Fitting a nanobody to a Cellulophaga lipocalin-like protein

A binder facing mixed hydrophobic and polar residues must cover the greasy ones without leaving buried polar groups short of hydrogen bonds. This site on a lipocalin-like domain-containing protein from Cellulophaga poses that problem across several strands and loops.

Target sequence: MFFVSCATNNHQFIGKWTIVSIESNSGNEFMNGSLTYVELTADNRYILVLSGDEYSGEYIIDSKNSSIDFIAAPMHIKGTYSLNDTKLHIKAKKYIAEREDEVFGTLYMQLEKYTNLK

Starting nanobody: EVQLLESGGGEVQPGGSLRLSCAASGFTLSSALMSWYRQAPGKQREWVSTISGKGSLNYAESVKGRFTISRDNAKNTLYLQMSSLRAEDTAVYYCAKITEDAVFPFGGDGVYWGQGTLVTVKP

All structures and outcomes here come from computer prediction, not from an assay. Numbering is sequential along each chain rather than by an antibody scheme, and residues belong to the binder unless marked as the target's. Each mutant is made from the running best, initially the starting nanobody, and only improvements carry forward.

Q: In CDR3, Phe106 packs against target Leu48, Tyr55 and Ala72. Is p.Phe106Tyr predicted to bind more strongly?

A: Yes, it appears to, and it becomes the running best. Tyr106 loses the target Leu48 contact and a backbone bond to target Tyr55, but hydrogen-bonds to target Tyr46. Its hydroxyl probably supplies a useful polar partner among hydrophobic neighbours.

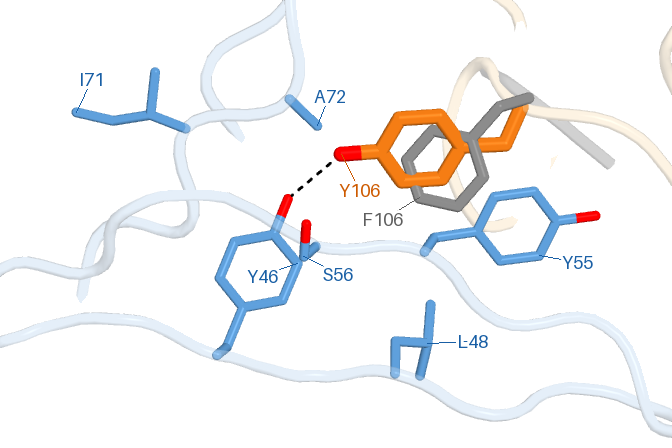
The p.Phe106Tyr change, old side chain gray and new orange, with target Tyr46, Leu48, Tyr55 and Ala72 in blue. Here and below, any dashes link polar atoms that lie close in one sampled model; the text counts only contacts that most of the models share.

Q: Gly107 only grazes target Tyr55. What happens to predicted binding with p.Gly107Trp?

A: It likely goes down. Trp107 reaches target Ile19, Ile22, Phe30, Leu48 and Leu50, but Tyr106 loses its bond to target Tyr46. The bulky ring may displace its neighbour.

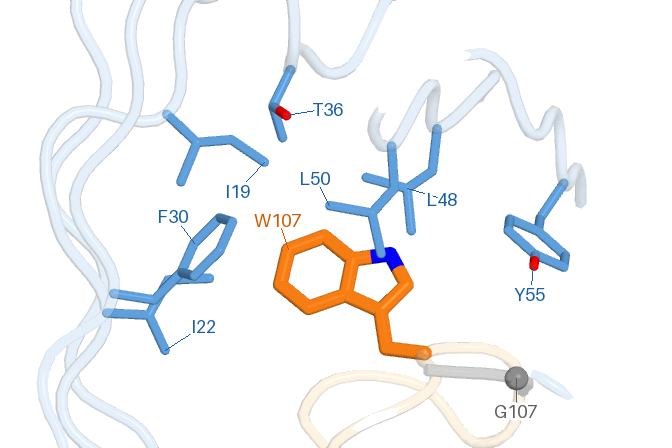
The p.Gly107Trp change with target Ile19, Ile22, Phe30, Leu48 and Leu50.

Q: Glu100 hydrogen-bonds to target Asn25, lies against target Phe104 and bonds through its backbone to target Lys94. Is p.Glu100Arg expected to be at least as good as the running best?

A: Yes, it matches it in the prediction, so Glu100 stays. Arg100 keeps the target Lys94 bond and trades target Asn25 for a bond to the backbone of target Phe104. Charge seems to matter little here.

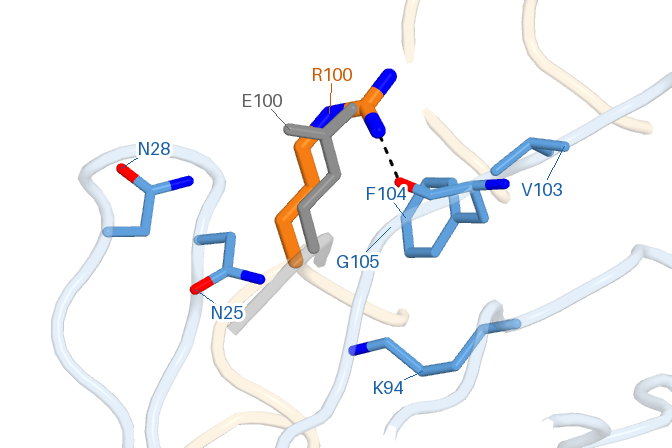
The p.Glu100Arg change with target Asn25, Lys94 and Phe104.

Q: Is p.Glu100Val, replacing the same glutamate, predicted to bind less well than the running best?

A: Yes, far less well. Val100 still touches target Phe104 but loses the bonds to target Asn25 and Lys94. Since arginine is tolerated, this position probably needs a long, polar side chain that preserves the backbone's placement.

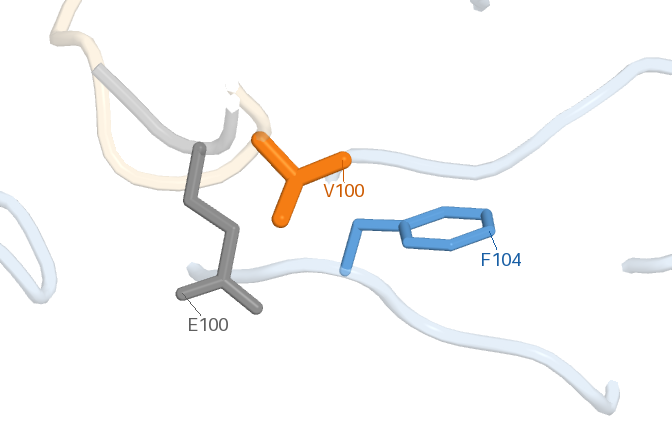
The p.Glu100Val change with target Phe104, the old binder laid onto the new pose.

Q: Val103 touches target Ile22 and Leu107, while Phe104 sits among target Tyr46, Leu48, Phe70, Ala72 and Ile77. Does p.Val103Ile/p.Phe104Tyr enhance modelled binding?

A: Yes, it does, and both changes carry forward. Ile103 meets target Ile22 and Leu50. Tyr104 takes over the bond to target Tyr46, while Tyr106 now bonds to the backbone of target Ala73. Giving both tyrosines partners may help, though neither change is tested alone.

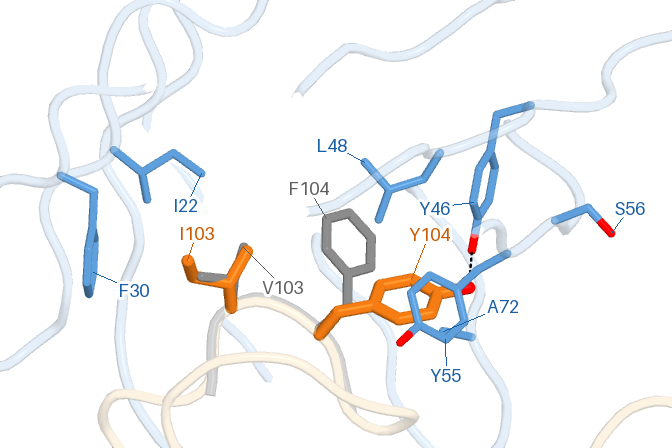
The p.Val103Ile/p.Phe104Tyr changes with target Ile22, Tyr46, Leu48 and Tyr55.

Q: Ile103 rests on target Ile22 and Leu50. Imagine a mutant differing only by p.Ile103Met: how would its affinity compare?

A: Its predicted affinity is lower. Met103 exchanges target Leu50 for target Leu107, and Glu100 and Asp101 lose bonds to target Asn25 and Ser26. A branched side chain may seat CDR3 better.

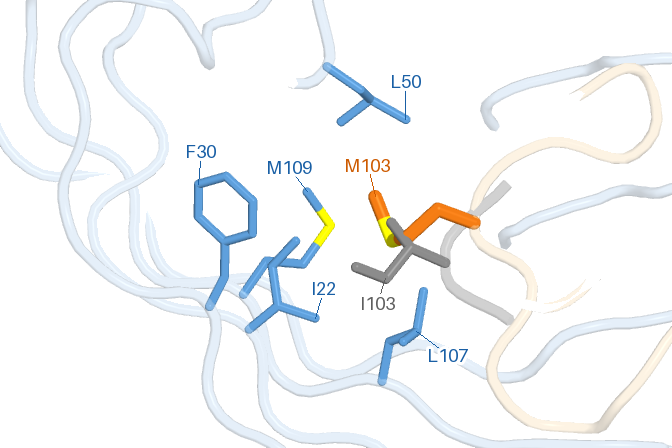
The p.Ile103Met change with target Ile22, Leu50 and Leu107.

Q: Ile98 brushes target Met75 and Phe104, and Asp109 has no lasting contact. Is p.Ile98Val/p.Asp109Tyr predicted to bind more strongly?

A: No, it appears to bind more weakly. Val98 packs against target Phe104, and Tyr109 skims target Glu29 and Phe30. Bonds to target Asn25 and Tyr46 disappear elsewhere, perhaps explaining the decline, but either change could be responsible.

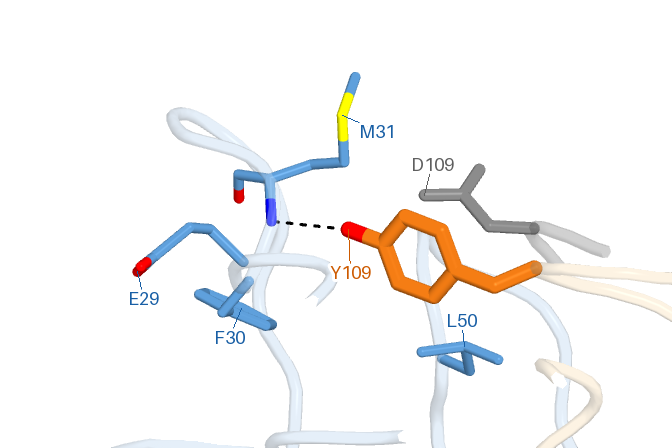
The p.Asp109Tyr change with target Glu29 and Phe30.

Q: In CDR2, Thr50 touches target Pro74 and Ser56 bonds to target Arg99 and Glu102; Val111 in CDR3 has no regular partner. What happens to predicted binding with p.Thr50Ile/p.Ser56Thr/p.Val111Ile?

A: It likely goes up, and all three are kept. Ile50 and Thr56 retain the old contacts and both reach target Ile96, while Ile111 stays out of contact. Added hydrophobic packing is a plausible reason, though the credit cannot be divided.

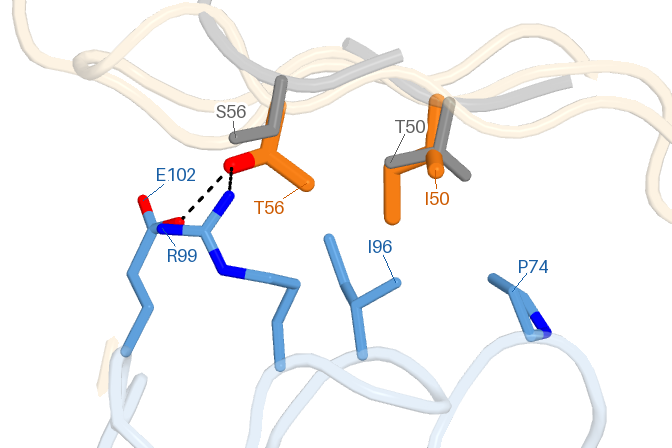
The p.Thr50Ile/p.Ser56Thr changes with target Pro74, Ile96, Arg99 and Glu102.

Q: Gly108 lightly touches target Leu50 and Tyr55. With the running best as the bar, is p.Gly108Asn expected to clear it?

A: Yes, it surpasses it in the prediction and is kept. Asn108 merely grazes target Asp53, and Glu100 gains contact with target Gly105. These contacts do not clearly explain the gain.

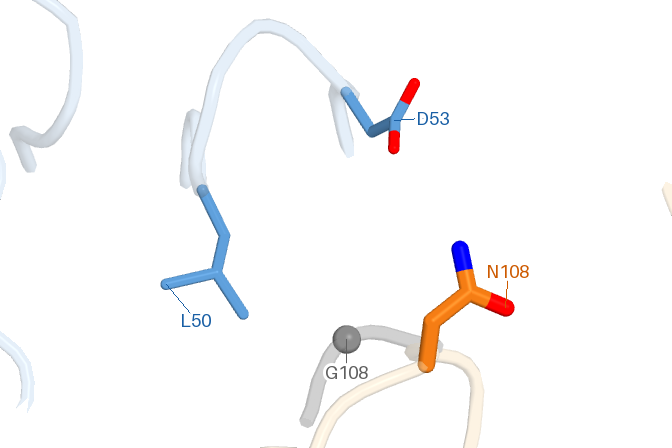
The p.Gly108Asn change with target Leu50 and Asp53.

Q: Asp101 hydrogen-bonds to target Ser24, Asn25 and Ser26, and the Ala102 backbone to target Lys94. Is p.Asp101Gln/p.Ala102Glu predicted to bind less well?

A: Yes, far less well. No reliable pose emerges, so the new contacts are unknown. Either longer side chain might disrupt this close polar fit.

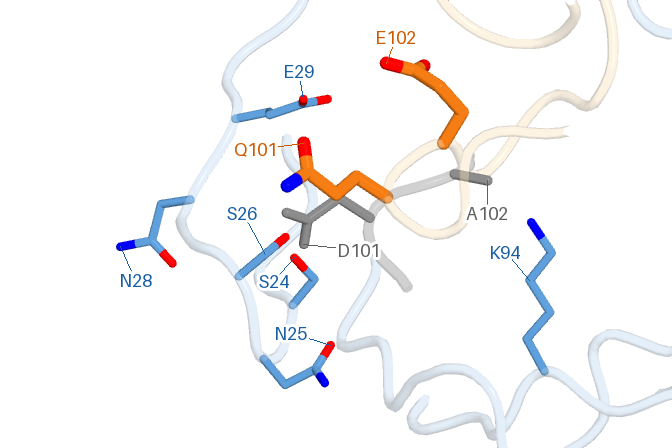
The p.Asp101Gln/p.Ala102Glu changes with target Ser24, Asn25, Ser26 and Lys94.

Q: Pro105 lies against target Ala72 and Met75. Does p.Pro105Leu enhance modelled binding?

A: No, it greatly reduces it. Leu105 contacts target Pro74 and Met75, while Asp101 loses its bond to the backbone of target Asn25. Proline's ring may hold CDR3 in shape.

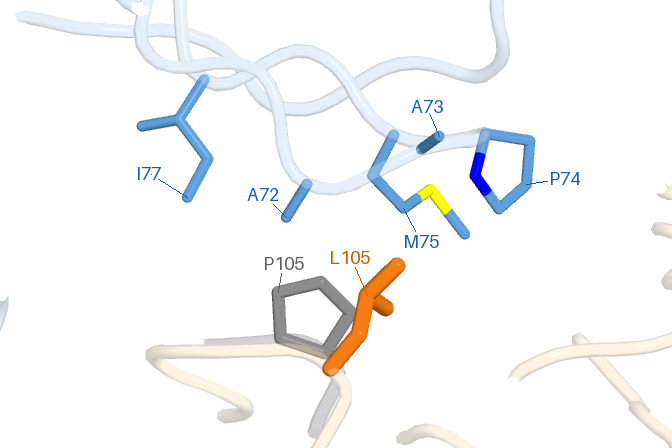
The p.Pro105Leu change with target Ala72, Pro74 and Met75.

Q: Imagine p.Pro105Ile as the only change, at that same proline. How would affinity compare with the running best?

A: Predicted affinity is much lower. Ile105 also trades target Ala72 for target Pro74, suggesting that hydrophobicity cannot substitute for proline's geometry.

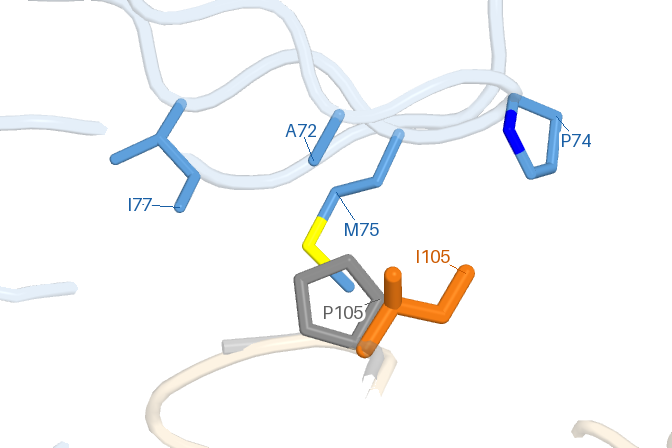
The p.Pro105Ile change with target Ala72, Pro74 and Met75.

Q: In CDR2, Asn58 skims target Ile96 and Ala97. Is p.Asn58Ile predicted to bind more strongly?

A: No, it appears weaker. Ile58 reaches target Pro74, but Leu33 leaves target Met75 and Ser52 leaves target Phe104. The new contact may shift the binder at the expense of existing ones.

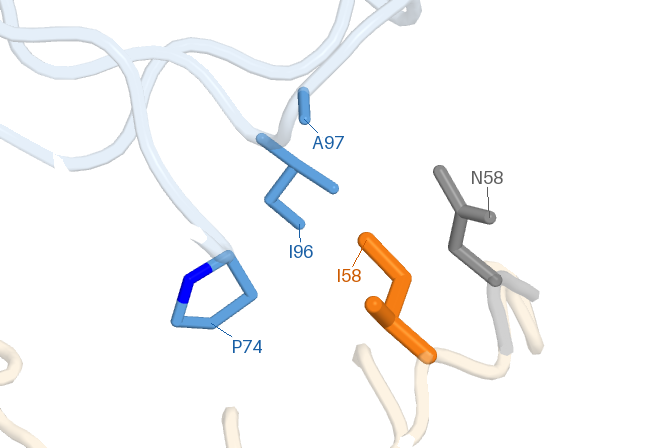
The p.Asn58Ile change with target Pro74, Ile96 and Ala97.

Q: Ile50 touches target Pro74 and Ile96, Thr56 bonds to target Arg99 and Glu102, and Tyr104 bonds to target Tyr46. What happens to predicted binding with p.Ile50Thr/p.Thr56Ser/p.Tyr104Phe?

A: It likely drops sharply. Thr50 scarcely reaches target Pro74, Ser56 holds only target Glu102, and Phe104 still packs but cannot hydrogen-bond to target Tyr46. These losses probably add up, in unknown shares.

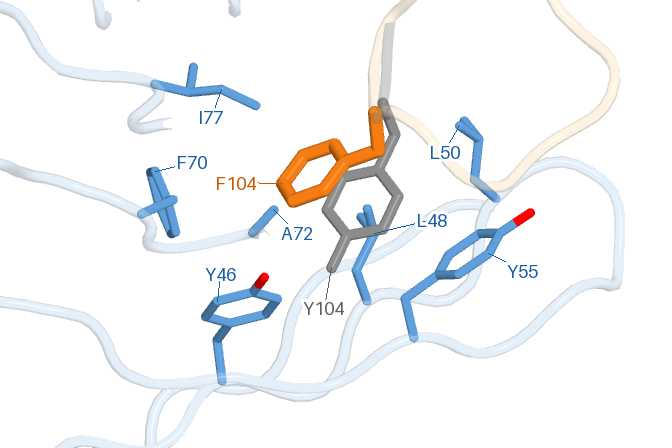
The p.Tyr104Phe change with target Tyr46, Leu48, Phe70, Ala72 and Ile77.

Q: Asp101 bonds to target Ser24, Asn25 and Ser26. Is p.Asp101Glu expected at least to match the running best?

A: No, it falls short in the prediction. Glu101 only brushes target Ser26 and Asn28, and Glu100 loses target Asn25. With charge unchanged, the extra length probably spoils the hydrogen-bond geometry.

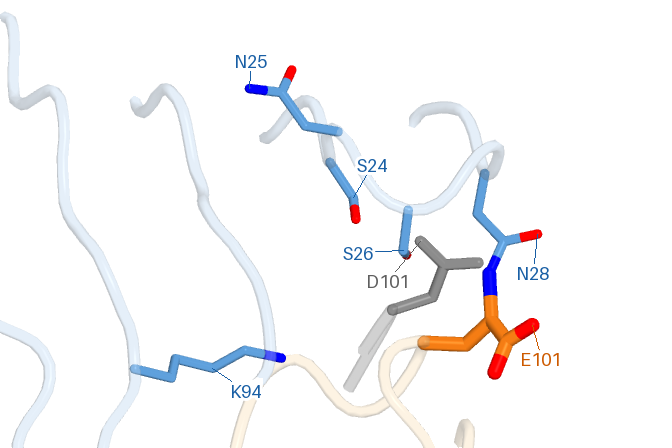
The p.Asp101Glu change with target Ser24, Asn25, Ser26 and Asn28.

Q: In CDR1, Leu33 spans target Met75 and Phe104. Is p.Leu33Ile predicted to bind less well?

A: Yes, much less well. Ile33 retains only target Phe104, and Thr56 loses its bond to target Arg99. Branching nearer the backbone may prevent the side chain from reaching both partners.

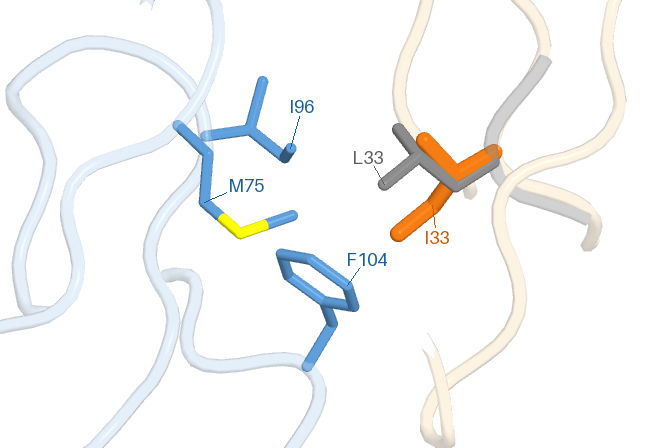
The p.Leu33Ile change with target Met75, Ile96 and Phe104.

Q: Thr56 bonds to target Arg99 and Glu102, and Asp101 to target Ser24 through Ser26. Does p.Thr56Ser/p.Asp101Ser enhance modelled binding?

A: No, it reduces it. Ser56 keeps the same contacts, whereas Ser101 only grazes target Ser24, Ser26 and Lys94. Losing aspartate's hydrogen bonds is a plausible cause, although that change is not isolated.

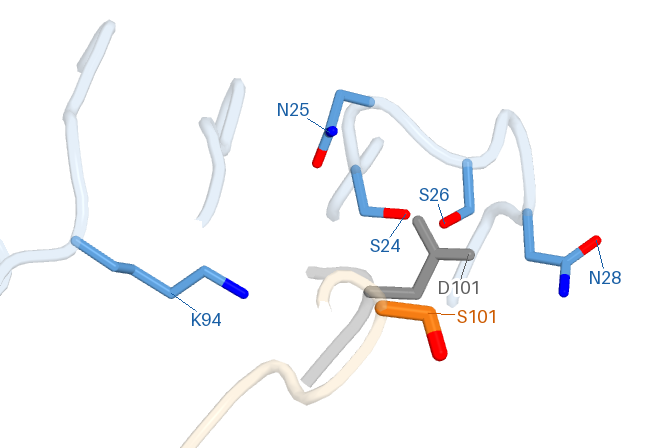
The p.Asp101Ser change with target Ser24, Ser26 and Lys94.

The overall best design carries p.Thr50Ile/p.Ser56Thr/p.Val103Ile/p.Phe104Tyr/p.Phe106Tyr/p.Gly108Asn/p.Val111Ile. It is predicted to bind far better than the starting nanobody, with a confidently modelled interface.

Final sequence: EVQLLESGGGEVQPGGSLRLSCAASGFTLSSALMSWYRQAPGKQREWVSIISGKGTLNYAESVKGRFTISRDNAKNTLYLQMSSLRAEDTAVYYCAKITEDAIYPYGNDGIYWGQGTLVTVKP

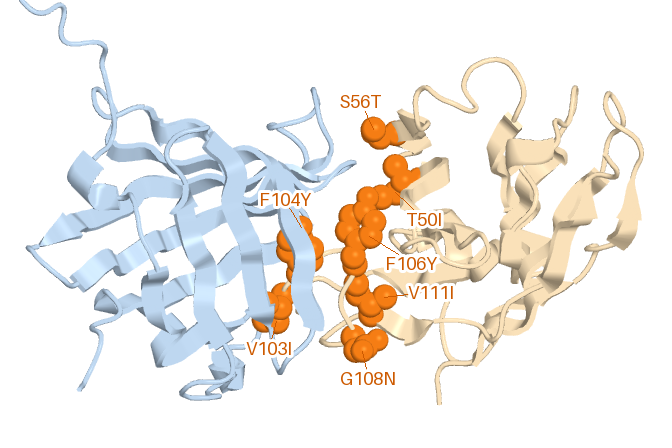
The final complex, target pale blue and binder pale orange, with side chains that differ from the start as orange spheres.

The predictions favor a CDR3 that serves both chemistries of this site. Its polar stretch does best with a long, polar residue at 100, aspartate at 101 facing target Ser24 through Ser26, and backbone bonds from 100 and 102 to target Lys94. Its hydrophobic stretch suits a branched aliphatic residue at 103, proline at 105, and tyrosines at 104 and 106 that both pack and hydrogen-bond. Asparagine is preferred to glycine at 108, for unclear reasons.

Beyond CDR3, the favored design places Leu33 across target Met75 and Phe104, Ile50 against target Pro74 and Ile96, and Thr56 beside target Arg99 and Glu102. Trp47, Ser52 and Lys54 also make contact but are untested. The predictions discourage valine at 100, resizing Asp101, and swapping Leu33, Ile103 or Pro105 on the strength of hydrophobicity alone. They also discourage greasy bulk at 58 or 107, where new contacts come at the cost of established ones.